Client: What is the target, and where does the binder sit?

Consultant: It is the ferredoxin subunit of a non-heme iron oxygenase from Ottowia, possibly just one domain. The modelled site spans the N-terminal stretch, a nearby loop and residues near the C-terminus.

Client: Here is the target: MNDWIAVATEGELFEGAAIAVTPIDDEIAIYKTEAGEVFATDNICTHDGHGRLCDGWLEGYEIECPLHQGRFDIRSGEATLAPCSDAIRSYAAKIEDGRVWLRLVD

And the starting nanobody: QVQLQESGGGLVQPGGSLRLSCAASGRIFSILAMSWFRQAPGKEREFVAVAFSRGGITFYADSVQGRFTVSRDDAKNTVYLQMNSLKPEDTAVYYCAIIERGPSGRLKLYWGQGTQVTVSS

Here is the predicted structure of the unmutated complex.
């Protein structure tokens, strides 16, 4: 079932970087890898409840929270480095036709 | 549960206009997005437009940009699709979909039954 919803334009998102979108109440981080792959997770770090992952450091498939340097896998939302231990939600994401698309509900 | 009821579909000549409506009813906690999709015969369902509750943000498929306008009446839990300058290529079943945050915080997606729009001479 196709339920992809546009949430941003491609020009807002650069390789090796992330942006936050807030089409819903929660902030969602959208990441673009150096290779141009796109991923999405909740934007607020689960360790501290304050760190914005879009402001952190993206290396490969890991995003480092800027406050306490815990890490998550951007593909799955799993915590990969302490102090982060609780996963964050991940979302299917893609770039197509100059737009960033999300599937907000599985 | 949430139920969606679409209306406003029908037969219209090329260049004409239609306005679709979709009302949500039932147990509704927080509607975060109200959207339109369409499915033409033999094609996959495709995105048409979305109206997010936050900030009045809207997005449109390229094929309808400038011709269709999505809007919401939040007091009635209703989304509209104003379709102008209709083309035969717009012929499809149009589906309303909403994203709701339930009491547990989990997002839920609901679909309407669809309304037929036919653009033909």
């Amino acid at each position: 079932m196709n339920d992809w919803i546009a949430v941003a334009t491609e020009g807002e998102l650069f390789e090796g970087a992330a942006i936050a979108v807030t089409p819903i109440d929660d902030e969602i981080a959208i990441y673009k890898t150096e290779a141009g792959e796109v991923f999405a997770t909740d934007n607020i770090c689960t360790h501290d409840g304050h760190g914005r992952l879009c402001d952190g450091w993206l290396e490969g498939y890991e995003i480092e929270c800027p406050l306490h340097q815990g890490r998550f896998d951007i593909r799955s939302g799993e915590a990969t480095l302490a102090p982060c231990s609780d996963a964050i939600r991940s979302y299917a994401a893609k770039i197509e036709d100059g737009r960033v698309w999300l599937r907000l509900v599985d | 549960q949430v139920q969606l009821q679409e209306s406003g579909g029908g037969l219209v000549q090329p260049g004409g206009s239609l306005r679709l409506s979709c009302a949500a009813s039932g147990r509704i906690f927080s509607i975060l997005a109200m959207s339109w999709f369409r499915q033409a015969p033999g094609k996959e369902r495709e995105f048409v437009a979305v109206a997010f509750s936050r900030g009045g943000i809207t997005f449109y498929a390229d094929s309808v940009q400038g011709r269709f306008t999505v809007s919401r009446d939040d007091a009635k839990n209703t989304v509209y699709l104003q379709m102008n300058s209709l083309k035969p290529e717009d012929t499809a079943v149009y589906y309303c979909a909403i994203i709701e945050r339930g009491p547990s915080g989990r997002l839920k997606l609901y679909w309407g039954q669809g309304t037929q729009v036919t653009v033909s001479s």

Consultant: Numbering runs sequentially along each chain, without an antibody scheme. All structures and outcomes here are computed and would need experimental confirmation. Each round changes the binder and is compared with the reference, the best design so far.

Client: Assume F52->Y and F59->Y are introduced in CDR2. Is binding predicted to drop?

Consultant: Yes, it is predicted to drop. F52 lies against target I5 and P23, and F59 against target A6, V7 and A8. Hydroxyls may suit these nonpolar surfaces poorly, but the variant has no reliable pose to check.

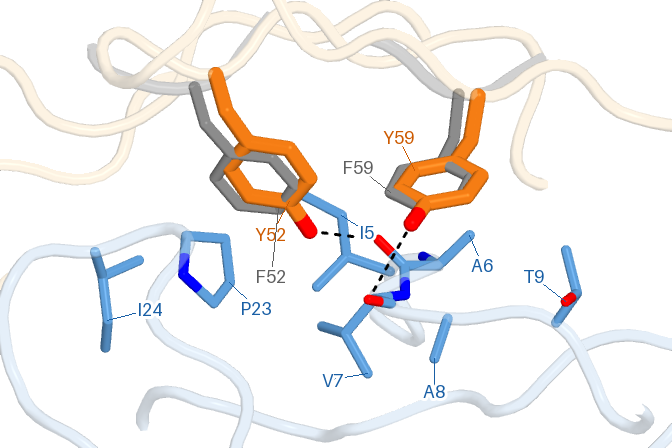
F52->Y and F59->Y near target I5 to T9 and P23, with old side chains gray, new ones orange and target residues blue. These views use one predicted model apiece and draw its polar contacts as dashes; the text counts only contacts that most of the models share.

Client: Do S30->D and L32->V in CDR1 loosen the hold?

Consultant: Yes, the predicted hold weakens, and placement becomes uncertain. S30 grazes target D25, which aspartate might repel, while L32 touches target I24, which valine might not reach.

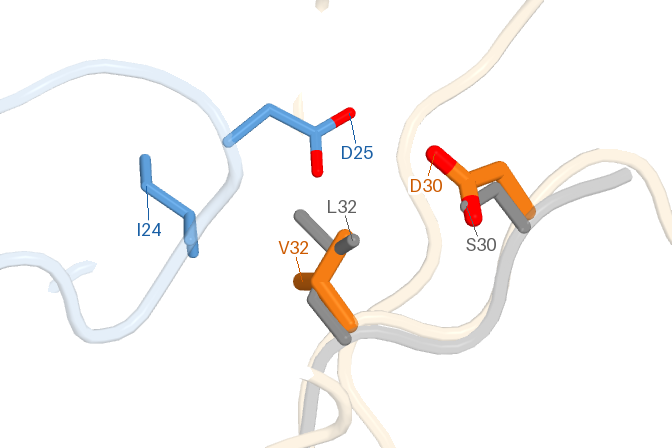
L32->V and S30->D beside target I24 and D25.

Client: Would I57->R in CDR2 with E100->L in CDR3 hurt binding?

Consultant: No, they are predicted to help greatly, and both enter the reference. I57 has no lasting contact, whereas R57 forms a salt bridge with target E12. Position 100 makes no steady contact either way. Binder L32 also gains target D25, and binder L107 gains target I24. The bridge is a plausible cause, though neither change is isolated.

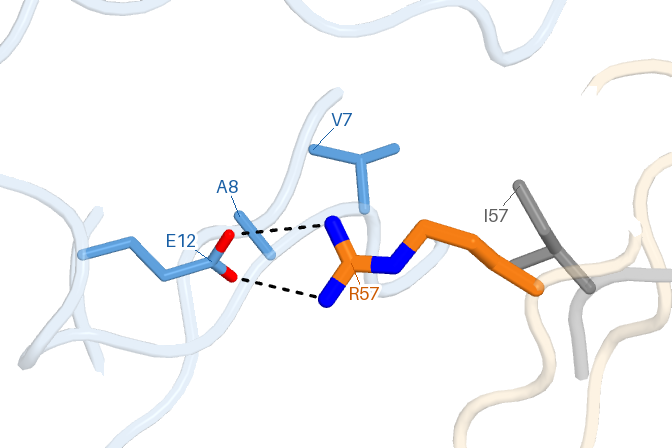
I57->R near target V7, A8 and E12.

Client: Assume F52->T comes with R101->F in CDR3. Does predicted binding fall?

Consultant: Yes, sharply, with no dependable pose. The pair removes a ring covering target I5, A6, V7 and P23, and a positive charge bridging target D25 and D26. Either loss could matter.

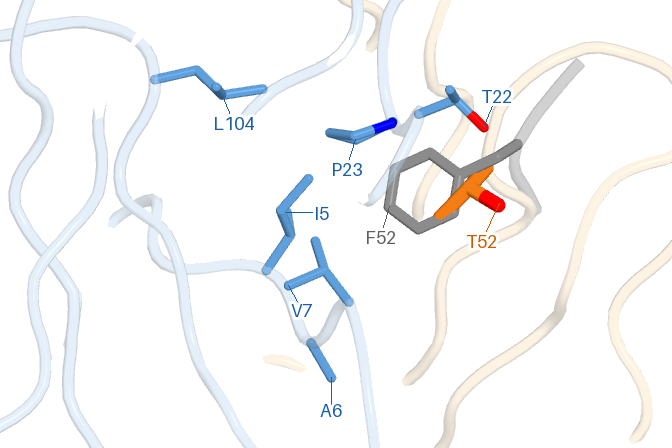
F52->T near target I5 to V7, T22 and P23.

Client: Does F52->I alone weaken the hold?

Consultant: Yes, the modelled hold is reduced. Isoleucine keeps target V7 and P23 but loses I5 and A6. Hydrophobicity alone seems insufficient without the ring's breadth.

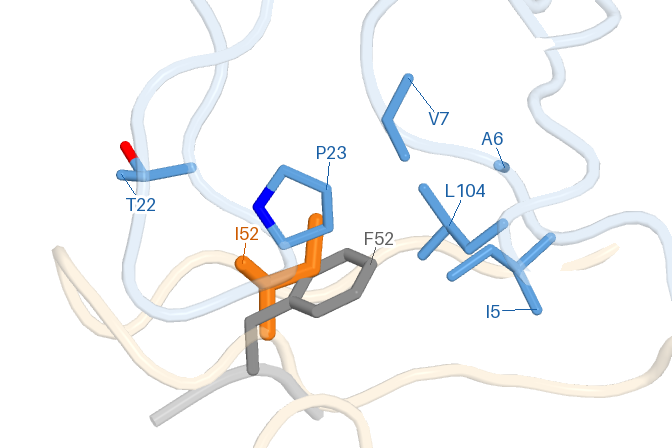
F52->I near target I5 to V7, T22 and P23.

Client: Would F52->Y with R57->K hurt?

Consultant: Yes, they are predicted to hurt badly. Tyrosine hydrogen-bonds to the backbone of target A6 but loses V7. Lysine stays positive yet only brushes target E12, perhaps lacking arginine's reach.

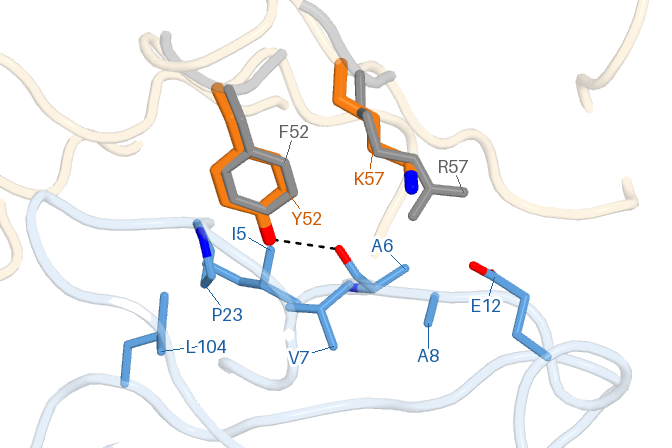
F52->Y and R57->K near target I5 to A8, E12 and P23.

Client: Suppose CDR3 takes I99->F and R101->Q. Is binding expected to drop?

Consultant: No, it is expected to rise, and both are carried forward. F99 keeps isoleucine's contacts with target L104 and V105 and adds I5, while binder F52 shifts from target I5 toward T22. Binder A33 gains a backbone hydrogen bond with target P23. Q101 gives up the bridges to target D25 and D26, so better nonpolar filling may outweigh that loss.

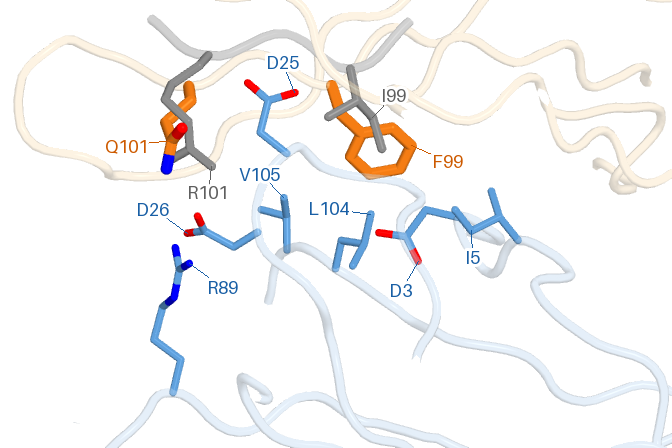
I99->F and R101->Q near target I5, D25, D26, L104 and V105.

Client: Do L32->R and F52->E reduce the hold?

Consultant: Yes, the predicted hold is far weaker, with no trustworthy pose. L32 rests against target I24 and D25, and F52 against V7, T22 and P23. Burying glutamate on that largely nonpolar patch is probably costly.

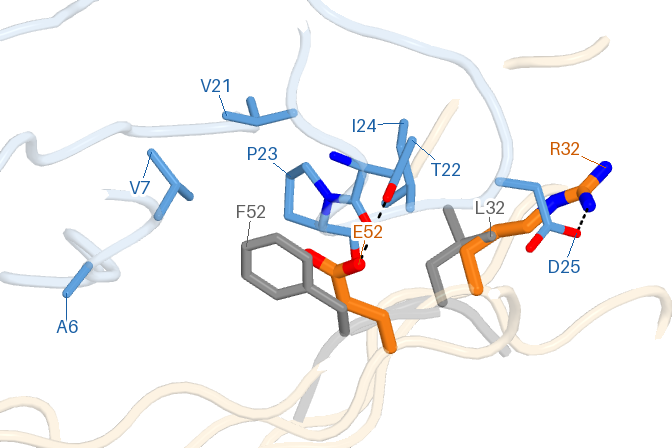
F52->E and L32->R near target V7 and T22 to D25.

Client: Would L109->R in CDR3 hurt?

Consultant: Yes, a large loss is predicted. L109 leans on target D3, so a positive charge might look attractive, but the model finds no convincing pose. With target V105 nearby, the spot may need a compact nonpolar side chain.

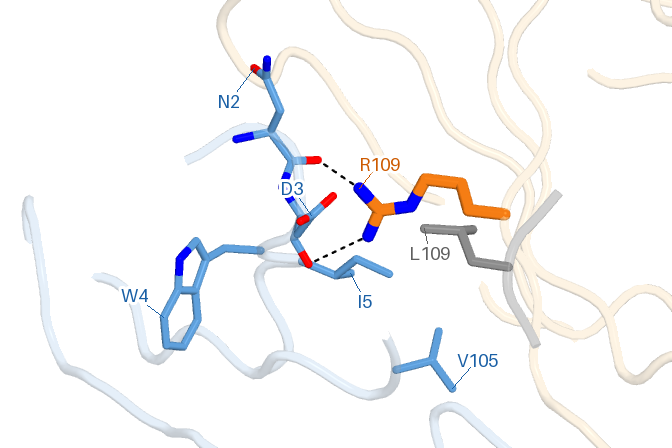
L109->R near target D3 and V105.

Client: Assume L32->R and R57->N go in together. Does predicted binding drop?

Consultant: Yes, it does. R32 retains target I24 and adds a salt bridge to D25, but short, neutral N57 loses target E12 and only skims T22. The new bridge apparently cannot replace the old one.

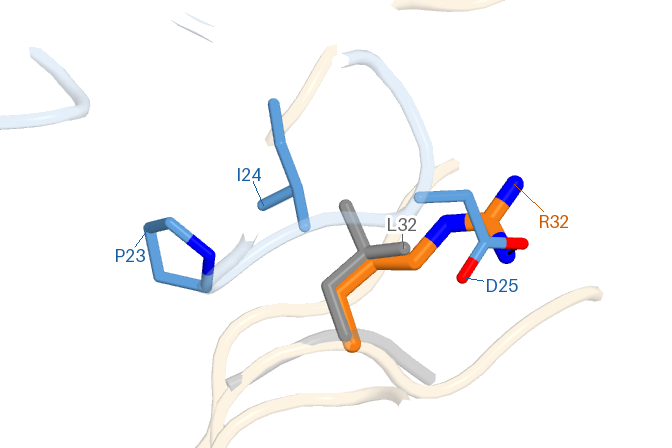
L32->R beside target P23, I24 and D25.

Client: Do F52->Y and S53->R in CDR2 loosen the grip?

Consultant: Yes, greatly, in the prediction. Tyrosine again hydrogen-bonds to target A6. S53 has a backbone hydrogen bond with target P23, touches I24 and hydrogen-bonds to D25; R53 keeps none of this, and binder A33 also loses target P23. Arginine may be too bulky for this close approach.

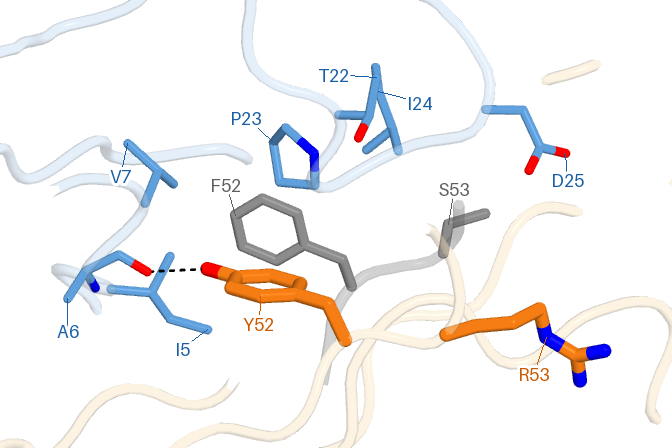
F52->Y and S53->R near target I5 to V7 and T22 to D25.

Client: Would L32->F with R57->Y hurt?

Consultant: Yes, they are predicted to hurt. F32 touches target I24 and D25 just as leucine does, while Y57 trades the bridge to target E12 for a glancing contact with T22. That trade is the likelier cause.

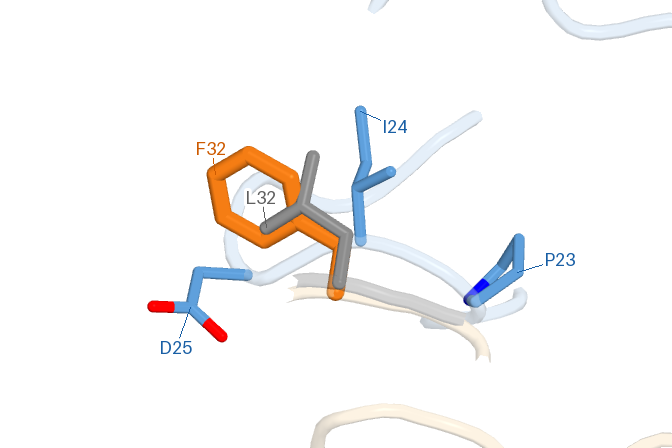
L32->F beside target P23, I24 and D25.

Client: Assume R54->Y in CDR2 and G105->N in CDR3. Is binding predicted to fall?

Consultant: Yes, steeply. R54 hydrogen-bonds with target T22 and the backbone of D25. Tyrosine lies against target T22 and P23 without those bonds, and binder A33 loses target P23. Binder position 105 has no stable contact either way, though replacing glycine could strain its loop.

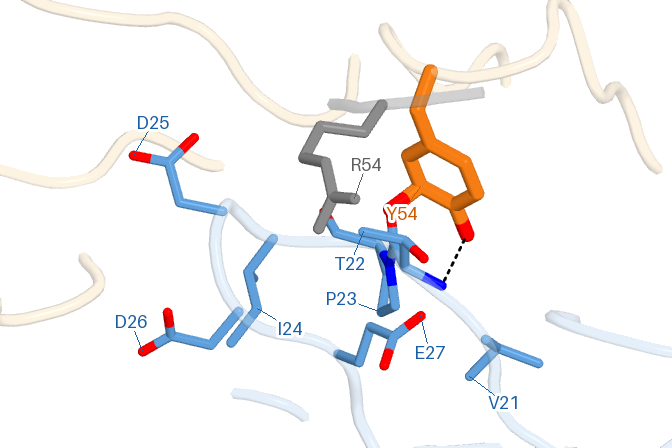
R54->Y beside target V21 to E27.

Client: Does L32->R alone reduce the hold?

Consultant: No, the predicted hold is about level, so the reference stays. Arginine keeps target I24 and bridges to D25, perhaps gaining only what it pays to shed water. This points to R57->N as the cause of that earlier pair's loss.

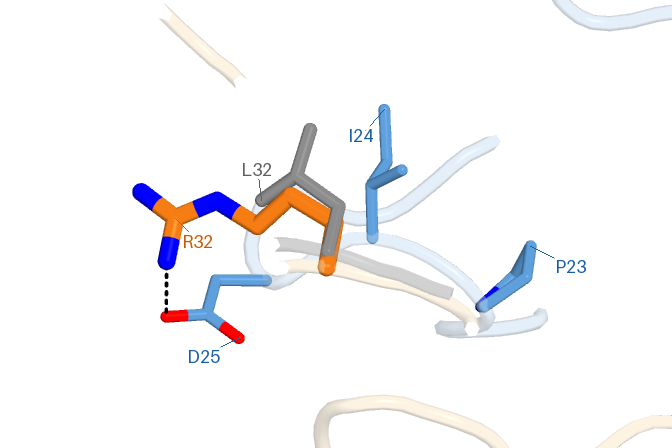
L32->R alone beside target P23, I24 and D25.

Client: Would F52->Q hurt?

Consultant: Yes, it is predicted to hurt severely. Glutamine keeps target T22 and P23 but loses V7, and binder A33 and R54 lose some contacts with that loop. The nonpolar ring seems to support its neighbors too.

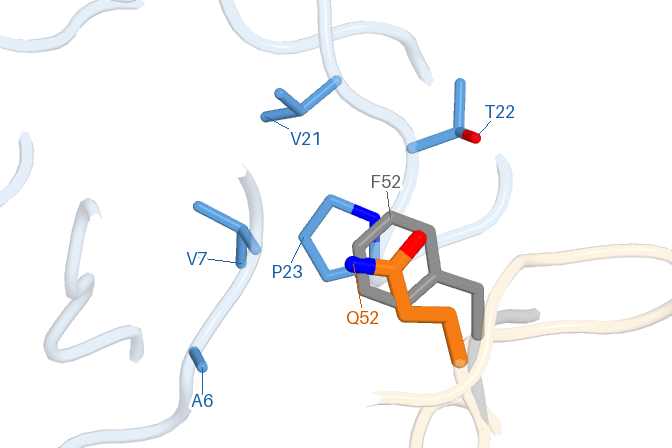
F52->Q near target V7, T22 and P23.

Client: Assume Q101->R. Is binding expected to drop?

Consultant: No, it is expected to rise, making this the reference. Glutamine has no steady partner, while arginine restores the bridges to target D25 and D26. Binder L107 and L109 also gain target V105. This suggests I99->F drove the earlier gain despite R101->Q.

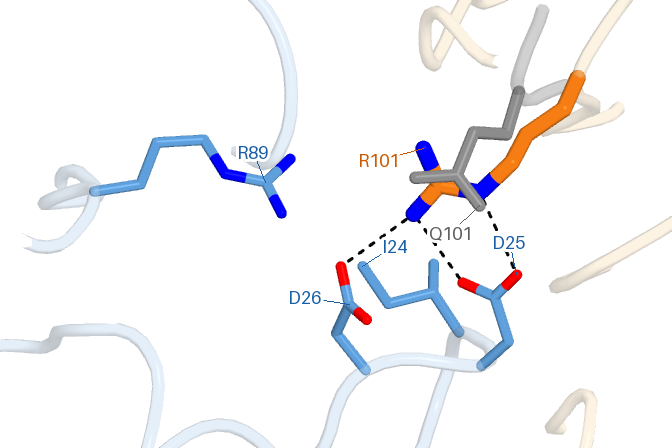
Q101->R near target I24, D25 and D26.

Client: Do R101->Y and L109->I weaken the hold?

Consultant: Yes, the computed hold is much weaker. I109 preserves leucine's contacts with target D3 and V105. Y101 forfeits the salt bridges and only grazes target I24 and D25, while binder R54 loses its hydrogen bonds with target T22. The lost charge probably contributes, though neither change is isolated.

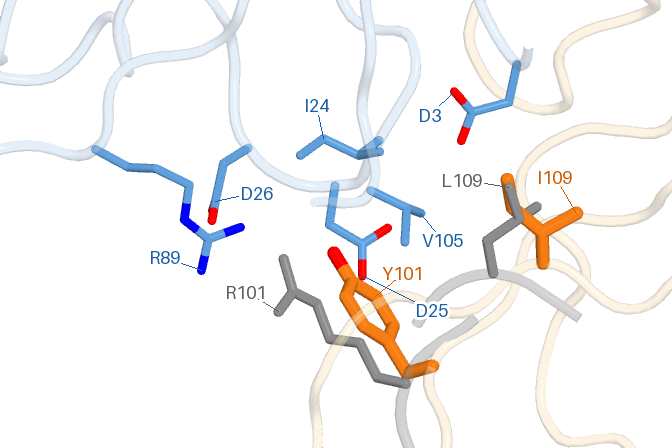
R101->Y and L109->I near target D3, I24 to D26 and V105.

Client: Which design comes out best?

Consultant: The one carrying I57->R, I99->F and E100->L, with R101 restored. It is predicted to bind far better than the start, with a confidently modelled interface.

Its sequence is: QVQLQESGGGLVQPGGSLRLSCAASGRIFSILAMSWFRQAPGKEREFVAVAFSRGGRTFYADSVQGRFTVSRDDAKNTVYLQMNSLKPEDTAVYYCAIFLRGPSGRLKLYWGQGTQVTVSS

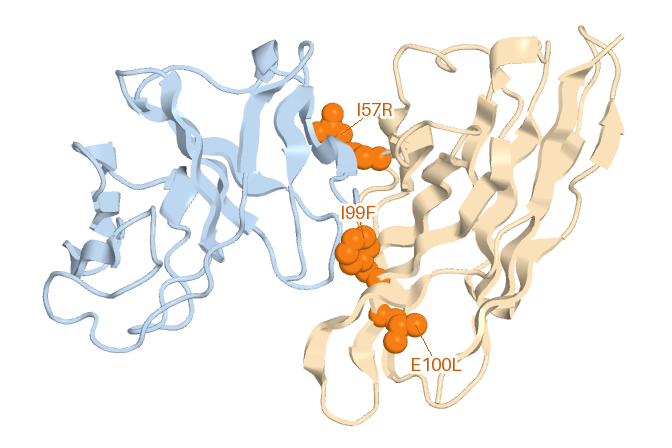
The final complex, with the target pale blue, the binder pale orange and side chains that differ from the start as orange spheres.

Client: What does this target want from a binder?

Consultant: The predictions favor a nonpolar center flanked by arginines. Binder F52 covers target V7, T22 and P23, and F99 covers target I5, L104 and V105. Binder R57 pairs with target E12, and R101 with D25 and D26. Binder A33, small S53 and R54 hydrogen-bond along the target's T22 to D25 loop, although the last two are only changed in pairs.

The binder's framework contributes too, with F37 and F47 against the target's N-terminal stretch and D62 bridging target R99, but it is never varied. Binder position 32 accepts leucine or arginine.

The predictions argue against replacing binder F52, even with tyrosine, against giving up either R57 or R101, and against arginine at 109. A nearby acidic residue on the target does not by itself make a new positive charge worthwhile.